Q: A tryptophan sits on one of the target's strands, among glutamates and small hydrophobic side chains. What protein is this, and what binder faces it?

A: The target is annotated as a peptide deformylase from Hyphomicrobiales, and the binder is a nanobody. Every structure and outcome here is a computed prediction, untested by experiment.

Q: I take these as the starting sequences, each numbered sequentially rather than by an antibody scheme.

Target: MELHYLTPQIRTATKNGKAARKVLGEDLARSFHSLIADMRGAMFLGEVPGKPIVQETGGTIWLNYPLGVSAVLEVEPIGAGDVDGNNWPNVHRVKILRILNNGAVLA

Nanobody: QVQLQESGGGLVQAGGSLRLSCAASGSSLRNPLMGWYRQAPGKQREFVAISLGDWTFYAGSVKGRFTISRDNAKNTVYLQMNSLEPEDTAVYYCNVMVRLEEYWGQGTQVTVSA

The two are predicted to dock like this:
Amino acid sequence: MELHYLTPQIRTATKNGKAARKVLGEDLARSFHSLIADMRGAMFLGEVPGKPIVQETGGTIWLNYPLGVSAVLEVEPIGAGDVDGNNWPNVHRVKILRILNNGAVLA
Amino acid sequence: QVQLQESGGGLVQAGGSLRLSCAASGSSLRNPLMGWYRQAPGKQREFVAISLGDWTFYAGSVKGRFTISRDNAKNTVYLQMNSLEPEDTAVYYCNVMVRLEEYWGQGTQVTVSA
Repeated sequence: MELHYLTPQIRTATKNGKAARKVLGEDLARSFHSLIADMRGAMFLGEVPGKPIVQETGGTIWLNYPLGVSAVLEVEPIGAGDVDGNNWPNVHRVKILRILNNGAVLA
Repeated sequence: QVQLQESGGGLVQAGGSLRLSCAASGSSLRNPLMGWYRQAPGKQREFVAISLGDWTFYAGSVKGRFTISRDNAKNTVYLQMNSLEPEDTAVYYCNVMVRLEEYWGQGTQVTVSA
């Protein structure tokens, strides 16, 4: 499915293996790119393997996908209309926001 | 528009225990990323623990001694601190990350005497 990016930094880490390893280290970069490959290969977000944690404030939904022991990938589902806790699996576009490790933003 | 209120700090002897609480209020929140950080005098703020859904993560220096837990119905996170050492003396801050924004509490002092 279609991927969008919050920042040039997260876009670079998504697209470049060496850049990702420099920022994230070997293990986290491997987990990250495995999840990205699953997202690119899926038709809808609900087909992506893993069990994201669904978060909401003020009607806005975003998701955290586990990356190994201490990190998460933060993404925003993008739909044609409003996206909520029930319909987010049906979106075919996502915005890659940030990678958090031990509560700190890496990219 | 999230307000955080920490409580439970105080003075304790080494080997003792304290339980910190942090209640989040304001915007309607579902599964917020909540955590604890601390800052000792003359040092930078450091990570202690975070909770996200069923996931918990700890700094190496507190693993096995501290336990983070949460009550989702109250949007409250707890930090159970056991086997306290003088090196744990710091102001402890609650943190909530809501999408792209961070919210911090005022902090609660924890002092561990030898």

Edits are always to the nanobody. Its CDR1 residue Leu29 only grazes target Glu56 and Thr57. Is Leu29Ser predicted to be beneficial, detrimental or neutral?

A: Detrimental, and the variant cannot be placed reliably. Such light contact hardly explains the loss; the leucine may support its own loop.

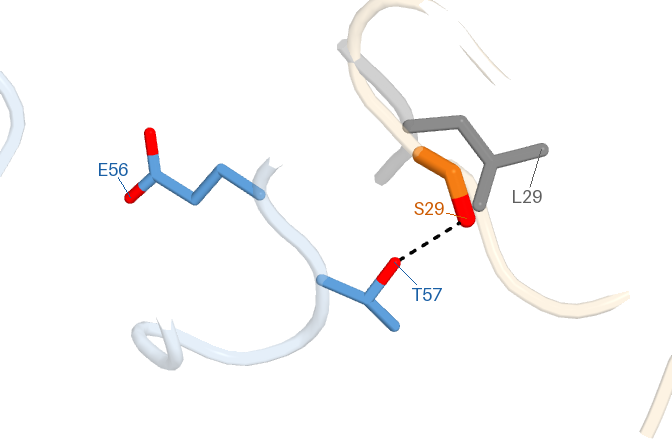
Leu29Ser near target Glu56 and Thr57, with the old side chain gray, the new one orange and target residues blue. Each close-up shows one of several predicted models, with close polar atoms joined by dashes; the text goes by what most predictions agree on, which may be fewer bonds.

Q: Phe57 in CDR2 rests on target Val69 and Ser70, and Leu100 in CDR3 on target Leu6, Leu97 and Arg98. Should Phe57Arg with Leu100Asp bind worse than the starting design?

A: Yes, far worse by prediction, with no dependable pose. Both edits put charge against partly hydrophobic surfaces, and either could be responsible.

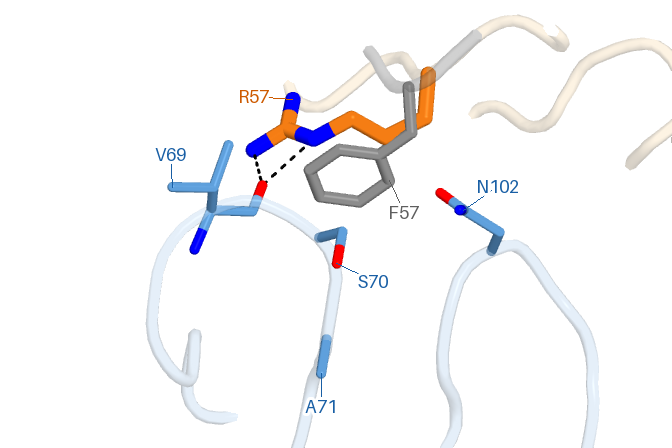
Phe57Arg with target Val69, Ser70, Ala71 and Asn102.

Q: Leu52 in CDR2 lies against target Ile53, Gln55 and Asn64. Does predicted binding survive Leu52Lys intact?

A: No, it weakens greatly, and the binding position becomes uncertain. This uncharged patch probably cannot compensate a lysine for losing its surrounding water.

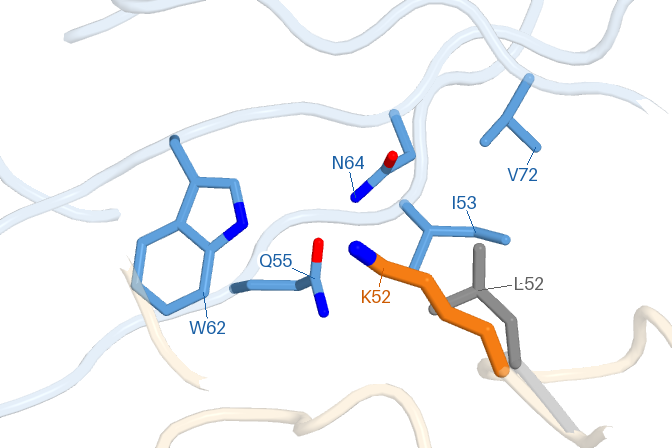
Leu52Lys, laid onto the earlier design's pose, with target Ile53, Gln55 and Asn64.

Q: Arg99 in CDR3 lies on target Thr60 and Trp62, forms a salt bridge with Glu76 and hydrogen-bonds through backbone to Arg98. How does Arg99Tyr change predicted affinity?

A: It probably raises it, and this variant becomes the working design. Tyrosine still covers the target's Thr60 and Trp62, and both presses against and hydrogen-bonds to Glu76. A ring with a polar tip seems to suit this mixed surface.

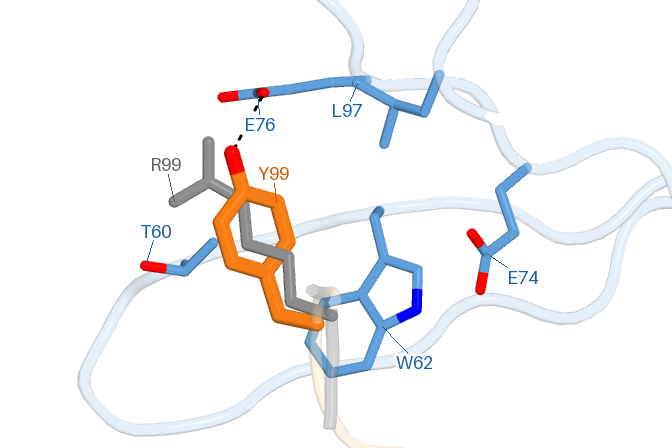
Arg99Tyr with target Thr60, Trp62 and Glu76.

Q: Leu52 now contacts target Ile53 and Asn64. Which label does the prediction give Leu52Met?

A: Detrimental. Methionine keeps those partners and also reaches target Val72, so extra contact is no guarantee. Leucine's branched, less flexible shape may fit better.

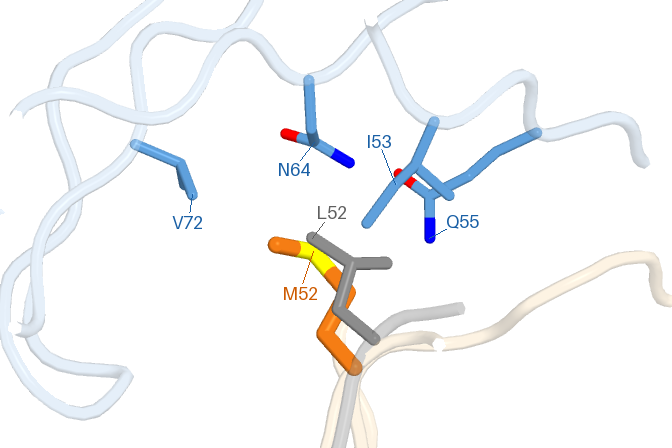
Leu52Met with target Ile53, Asn64 and Val72.

Q: Take Leu52Lys with Leu100Ser, replacing the leucines on the target's Ile53 and Asn64 and on its Leu6, Leu97 and Arg98. Should this bind worse than the working design?

A: Yes, it is expected to be far worse, and no convincing complex emerges. The lysine was very damaging alone, so the serine's effect cannot be judged.

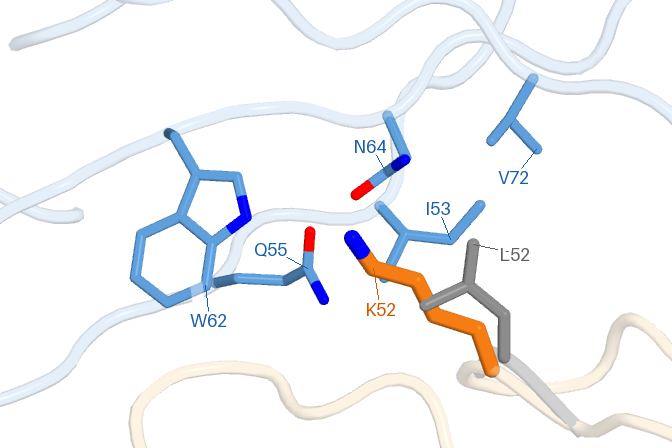
Leu52Lys, superposed on the earlier design's pose, with target Ile53, Gln55 and Asn64.

Q: Leu33 in CDR1 brushes target Gln55 and Leu100, while Met97 in CDR3 skims target Gln55, Trp62, Glu74, Arg98 and Gly103. Does modelled binding survive Leu33Met with Met97Arg?

A: Yes, and it improves, so both edits enter the working design. Both new side chains settle against the target's Leu100, and the arginine hydrogen-bonds to the backbone of target Gly103, despite the nearby like charge of target Arg98. Firmer contact probably helps, though neither edit can claim the credit alone.

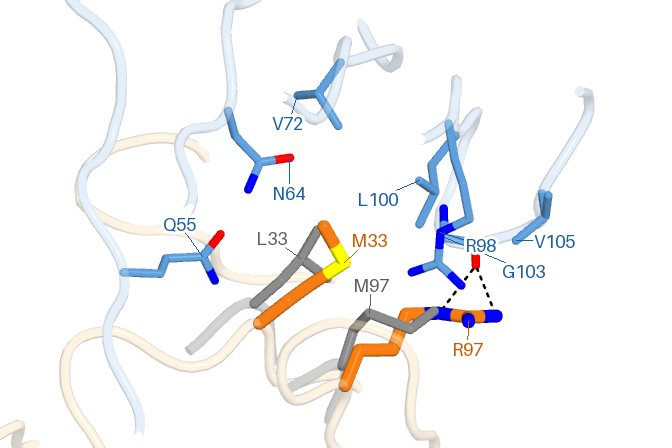
Met97Arg and Leu33Met with target Arg98, Leu100 and Gly103.

Q: Leu29 still grazes target Glu56 and Thr57, and Tyr99 spans target Thr60, Trp62 and Glu76. What do Leu29Met and Tyr99Ile together do to computed affinity?

A: They probably lower it sharply. Methionine remains peripheral, while isoleucine keeps target Trp62 but loses Thr60 and Glu76. That shorter reach is the likelier cause, though it is not isolated.

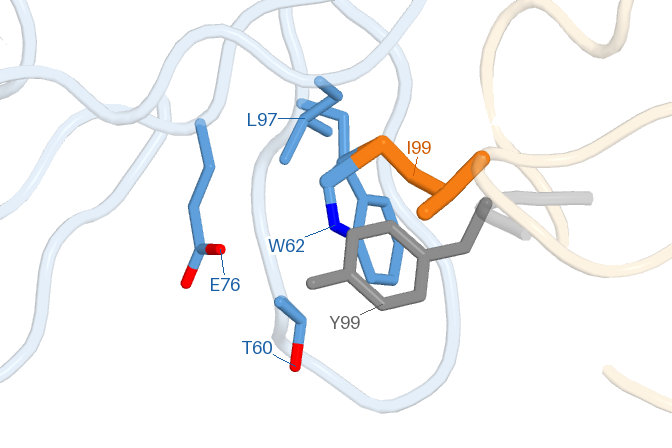
Tyr99Ile with target Thr60, Trp62 and Glu76.

Q: With Leu52 against target Ile53 and Asn64, is Leu52Pro predicted to help, harm or be neutral?

A: To harm. Proline scarcely reaches either residue, and the nanobody's Met33 loses target Leu100. The small ring probably underfills the space and may constrain the loop.

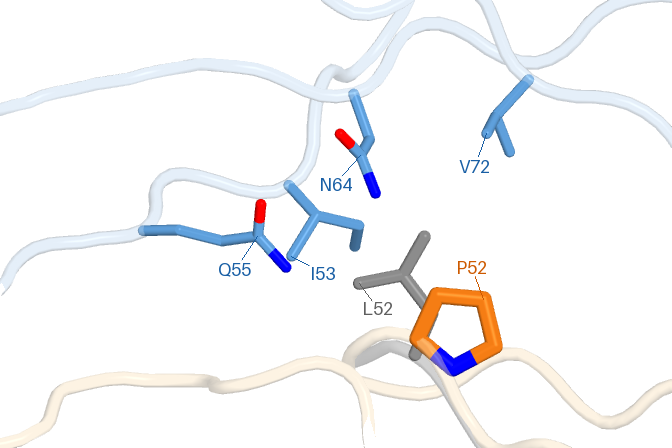
Leu52Pro with target Ile53, Gln55 and Asn64.

Q: Arg97 lies on target Leu100, near Arg98, and bonds to the Gly103 backbone. Should Arg97Tyr bind worse than the working design?

A: Yes, it is predicted to. Tyrosine keeps the bond to target Gly103 and removes the like charge, but loses contact with target Leu100. A rigid ring may fit here less easily than a flexible chain.

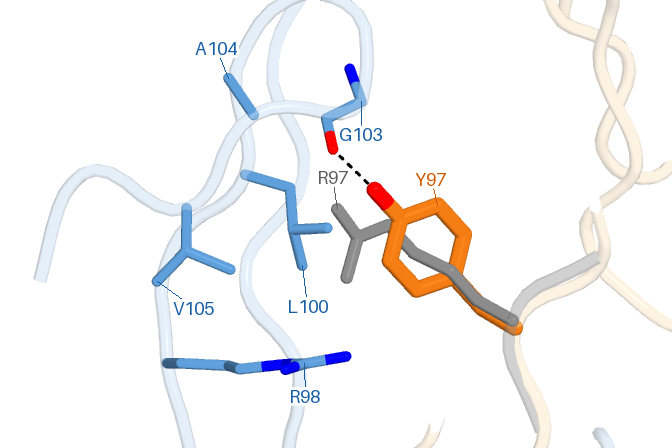
Arg97Tyr with target Arg98, Leu100 and Gly103.

Q: Ser28 in CDR1 makes a backbone hydrogen bond to target Thr57, and Tyr99 bonds to target Glu76 beside Trp62. Does predicted binding hold up under Ser28Tyr with Tyr99Met?

A: No, it weakens greatly. Tyr28 keeps the backbone bond and adds contact with target Glu56. Met99 touches target Thr57, Thr60 and Trp62 but loses Glu76, a plausible cause, although either edit may contribute.

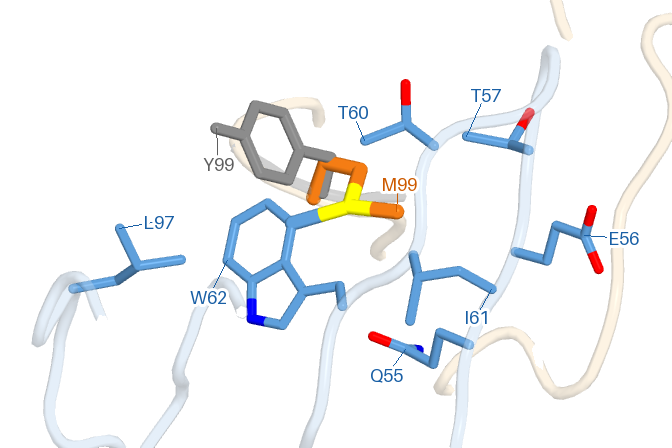
Tyr99Met with target Thr57, Thr60 and Trp62.

Q: Ser27 in CDR1 is marginally in contact with target Thr57, and Phe57 covers target Val69 and Ser70. How do Ser27Ala and Phe57Ser change expected affinity?

A: They probably raise it, and both join the working design. Ala27 stays marginal, Ser57 hydrogen-bonds to target Asn102, and the nanobody's Trp55 trades target Ile53 for Ser70 and Ala71. The serine may supply a bond while making room for the tryptophan, but the alanine could also matter.

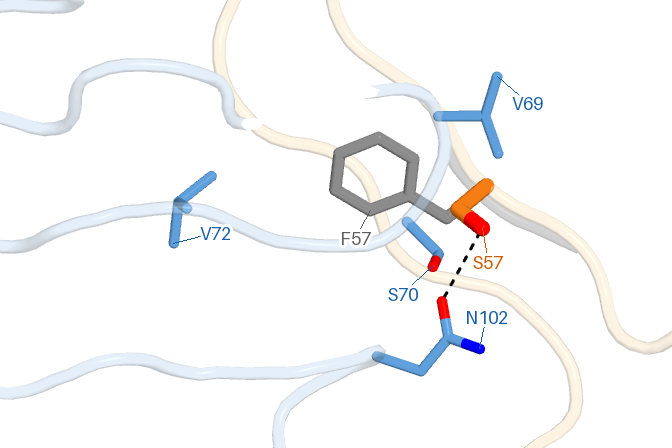
Phe57Ser with target Val69, Ser70 and Asn102.

Q: Ser28 has its backbone bond to target Thr57. What is the predicted label for Ser28Asn?

A: Neutral, so serine stays. Asparagine loses the bond and only brushes target Glu56, Thr57 and Gly58, suggesting that this edge contributes little.

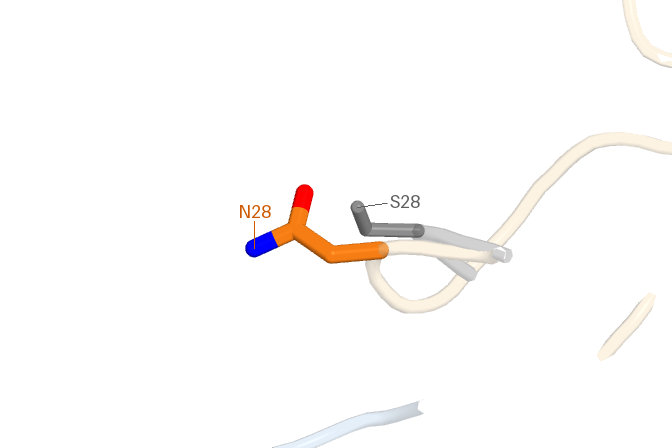
Ser28Asn, with no target residue near enough to be drawn.

Q: Ser57 bonds to target Asn102, and Tyr99 contacts target Thr60, Trp62, Glu76 and now Leu97. Should Ser57Lys with Tyr99Lys bind worse?

A: Yes, far worse in the prediction. Lys57 lies against target Ser70 and Asn102 without the hydrogen bond. Lys99 forms a salt bridge with target Glu76 but loses Thr60 and the backbone bond to Arg98. Charge pairing apparently cannot offset the combined losses.

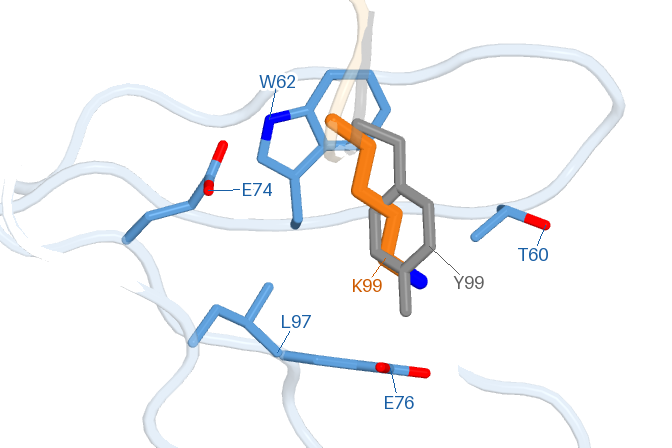
Tyr99Lys with target Trp62, Glu76 and Leu97.

Q: Again Ser28 bonds to target Thr57, and Tyr99 covers the patch around target Trp62. Does computed binding survive Ser28Met with Tyr99Arg intact?

A: No, it weakens. Methionine keeps the backbone bond. Arginine regains its salt bridge to target Glu76 but gives up Thr60 and Leu97. This agrees with the earlier preference for tyrosine, though the methionine may play a part.

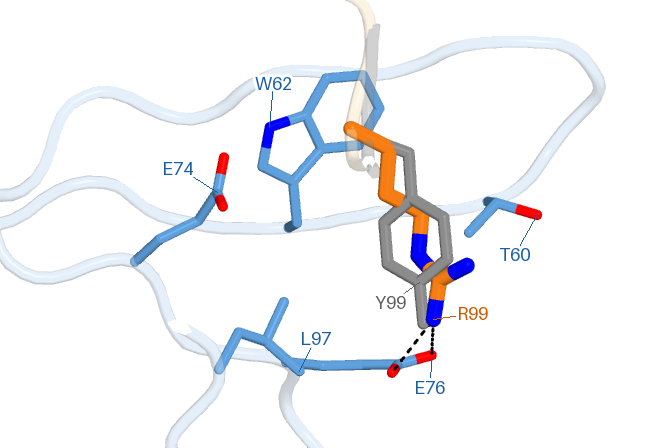
Tyr99Arg with target Thr60, Trp62, Glu76 and Leu97.

Q: Arg97 still contacts target Leu100 and the Gly103 backbone. How does Arg97Pro change modelled affinity?

A: It probably lowers it. Proline makes no lasting contact with the target, and Tyr99 loses its backbone bond to target Arg98. Proline presumably lacks the reach and may also distort CDR3.

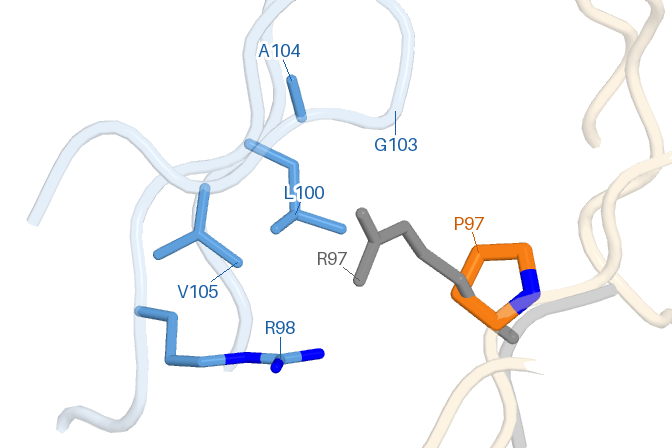
Arg97Pro with target Arg98, Leu100 and Gly103.

Q: Leu52 touches target Ile53, Gln55 and Asn64, and Tyr99 bonds to target Glu76. Is Leu52Pro with Tyr99Phe predicted to be beneficial, detrimental or neutral?

A: Detrimental. Proline retains only target Ile53, while phenylalanine keeps the ring's packing without the bond to target Glu76. Proline alone already did harm, so the hydroxyl's value remains unsettled.

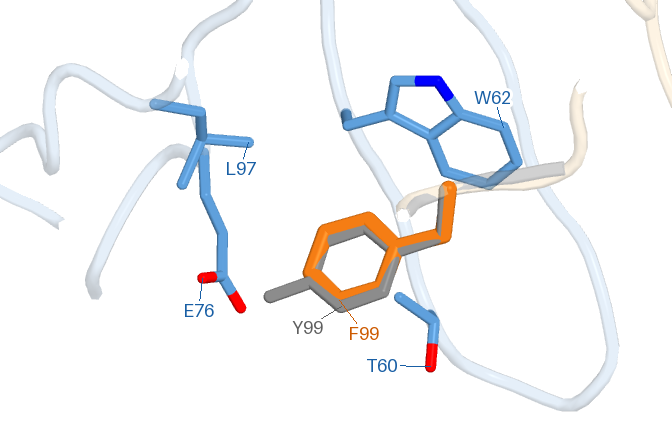
Tyr99Phe with target Thr60, Trp62, Glu76 and Leu97.

Q: Arg97 sits by target Arg98, Leu100 and Gly103. Should Arg97Gln bind worse than the working design?

A: No, it is predicted to bind about the same, and arginine stays. Glutamine loses target Leu100, but keeps the bond to Gly103 and hydrogen-bonds to target Arg98. A flexible polar chain seems sufficient, without positive charge.

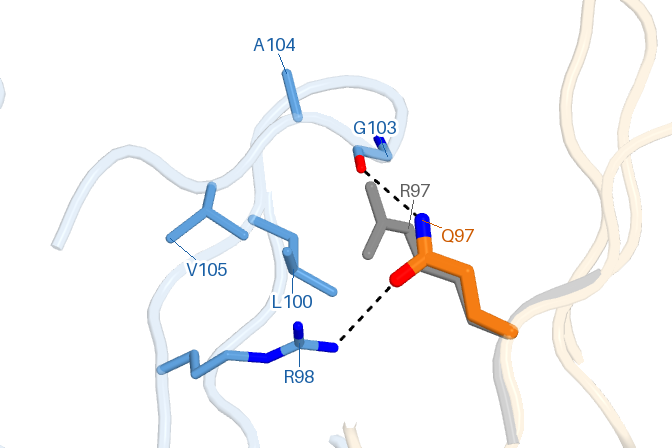
Arg97Gln with target Arg98, Leu100 and Gly103.

Q: Which design is best overall?

A: The one carrying Ser27Ala, Leu33Met, Phe57Ser, Met97Arg and Arg99Tyr. It is predicted to bind far better than the start, with a confidently modelled interface.

Final nanobody: QVQLQESGGGLVQAGGSLRLSCAASGASLRNPMMGWYRQAPGKQREFVAISLGDWTSYAGSVKGRFTISRDNAKNTVYLQMNSLEPEDTAVYYCNVRVYLEEYWGQGTQVTVSA

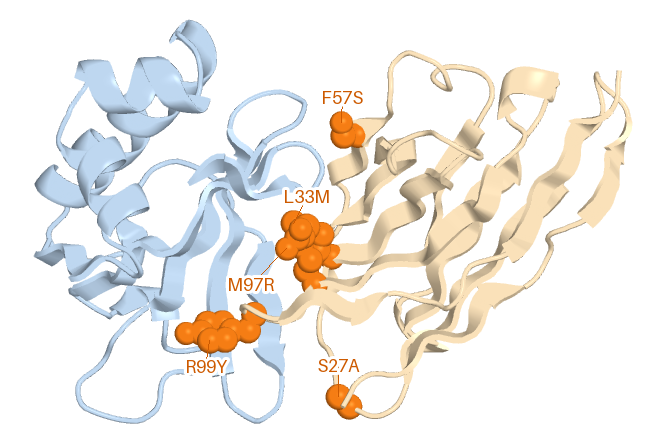
The whole final complex, with the target pale blue, the nanobody pale orange and side chains that differ from the start as orange spheres.

Q: What does this target want from a binder?

A: The predictions favor tyrosine at nanobody position 99, covering target Trp62 and bonding to Glu76, and leucine at 52, against target Ile53, Gln55 and Asn64. Position 97 suits a flexible polar chain, arginine or glutamine, that reaches the backbone of target Gly103. Methionine at 33, against target Leu100, and serine at 57, beside target Asn102, are favored too, though each arrived with another edit.

The nanobody's Arg30 and Asn31 bond along the target strand from Val54 to Glu56, and its Trp55 covers target Pro66 and Val69 to Val72, but none of these was varied. Its Leu100 seems worth keeping, although it was replaced only alongside other edits.

The predictions argue against lysine, methionine or proline at 52, tyrosine or proline at 97, and serine at 29. They also discourage trading the ring at 99 for an aliphatic or positively charged side chain, even one that forms a salt bridge with target Glu76.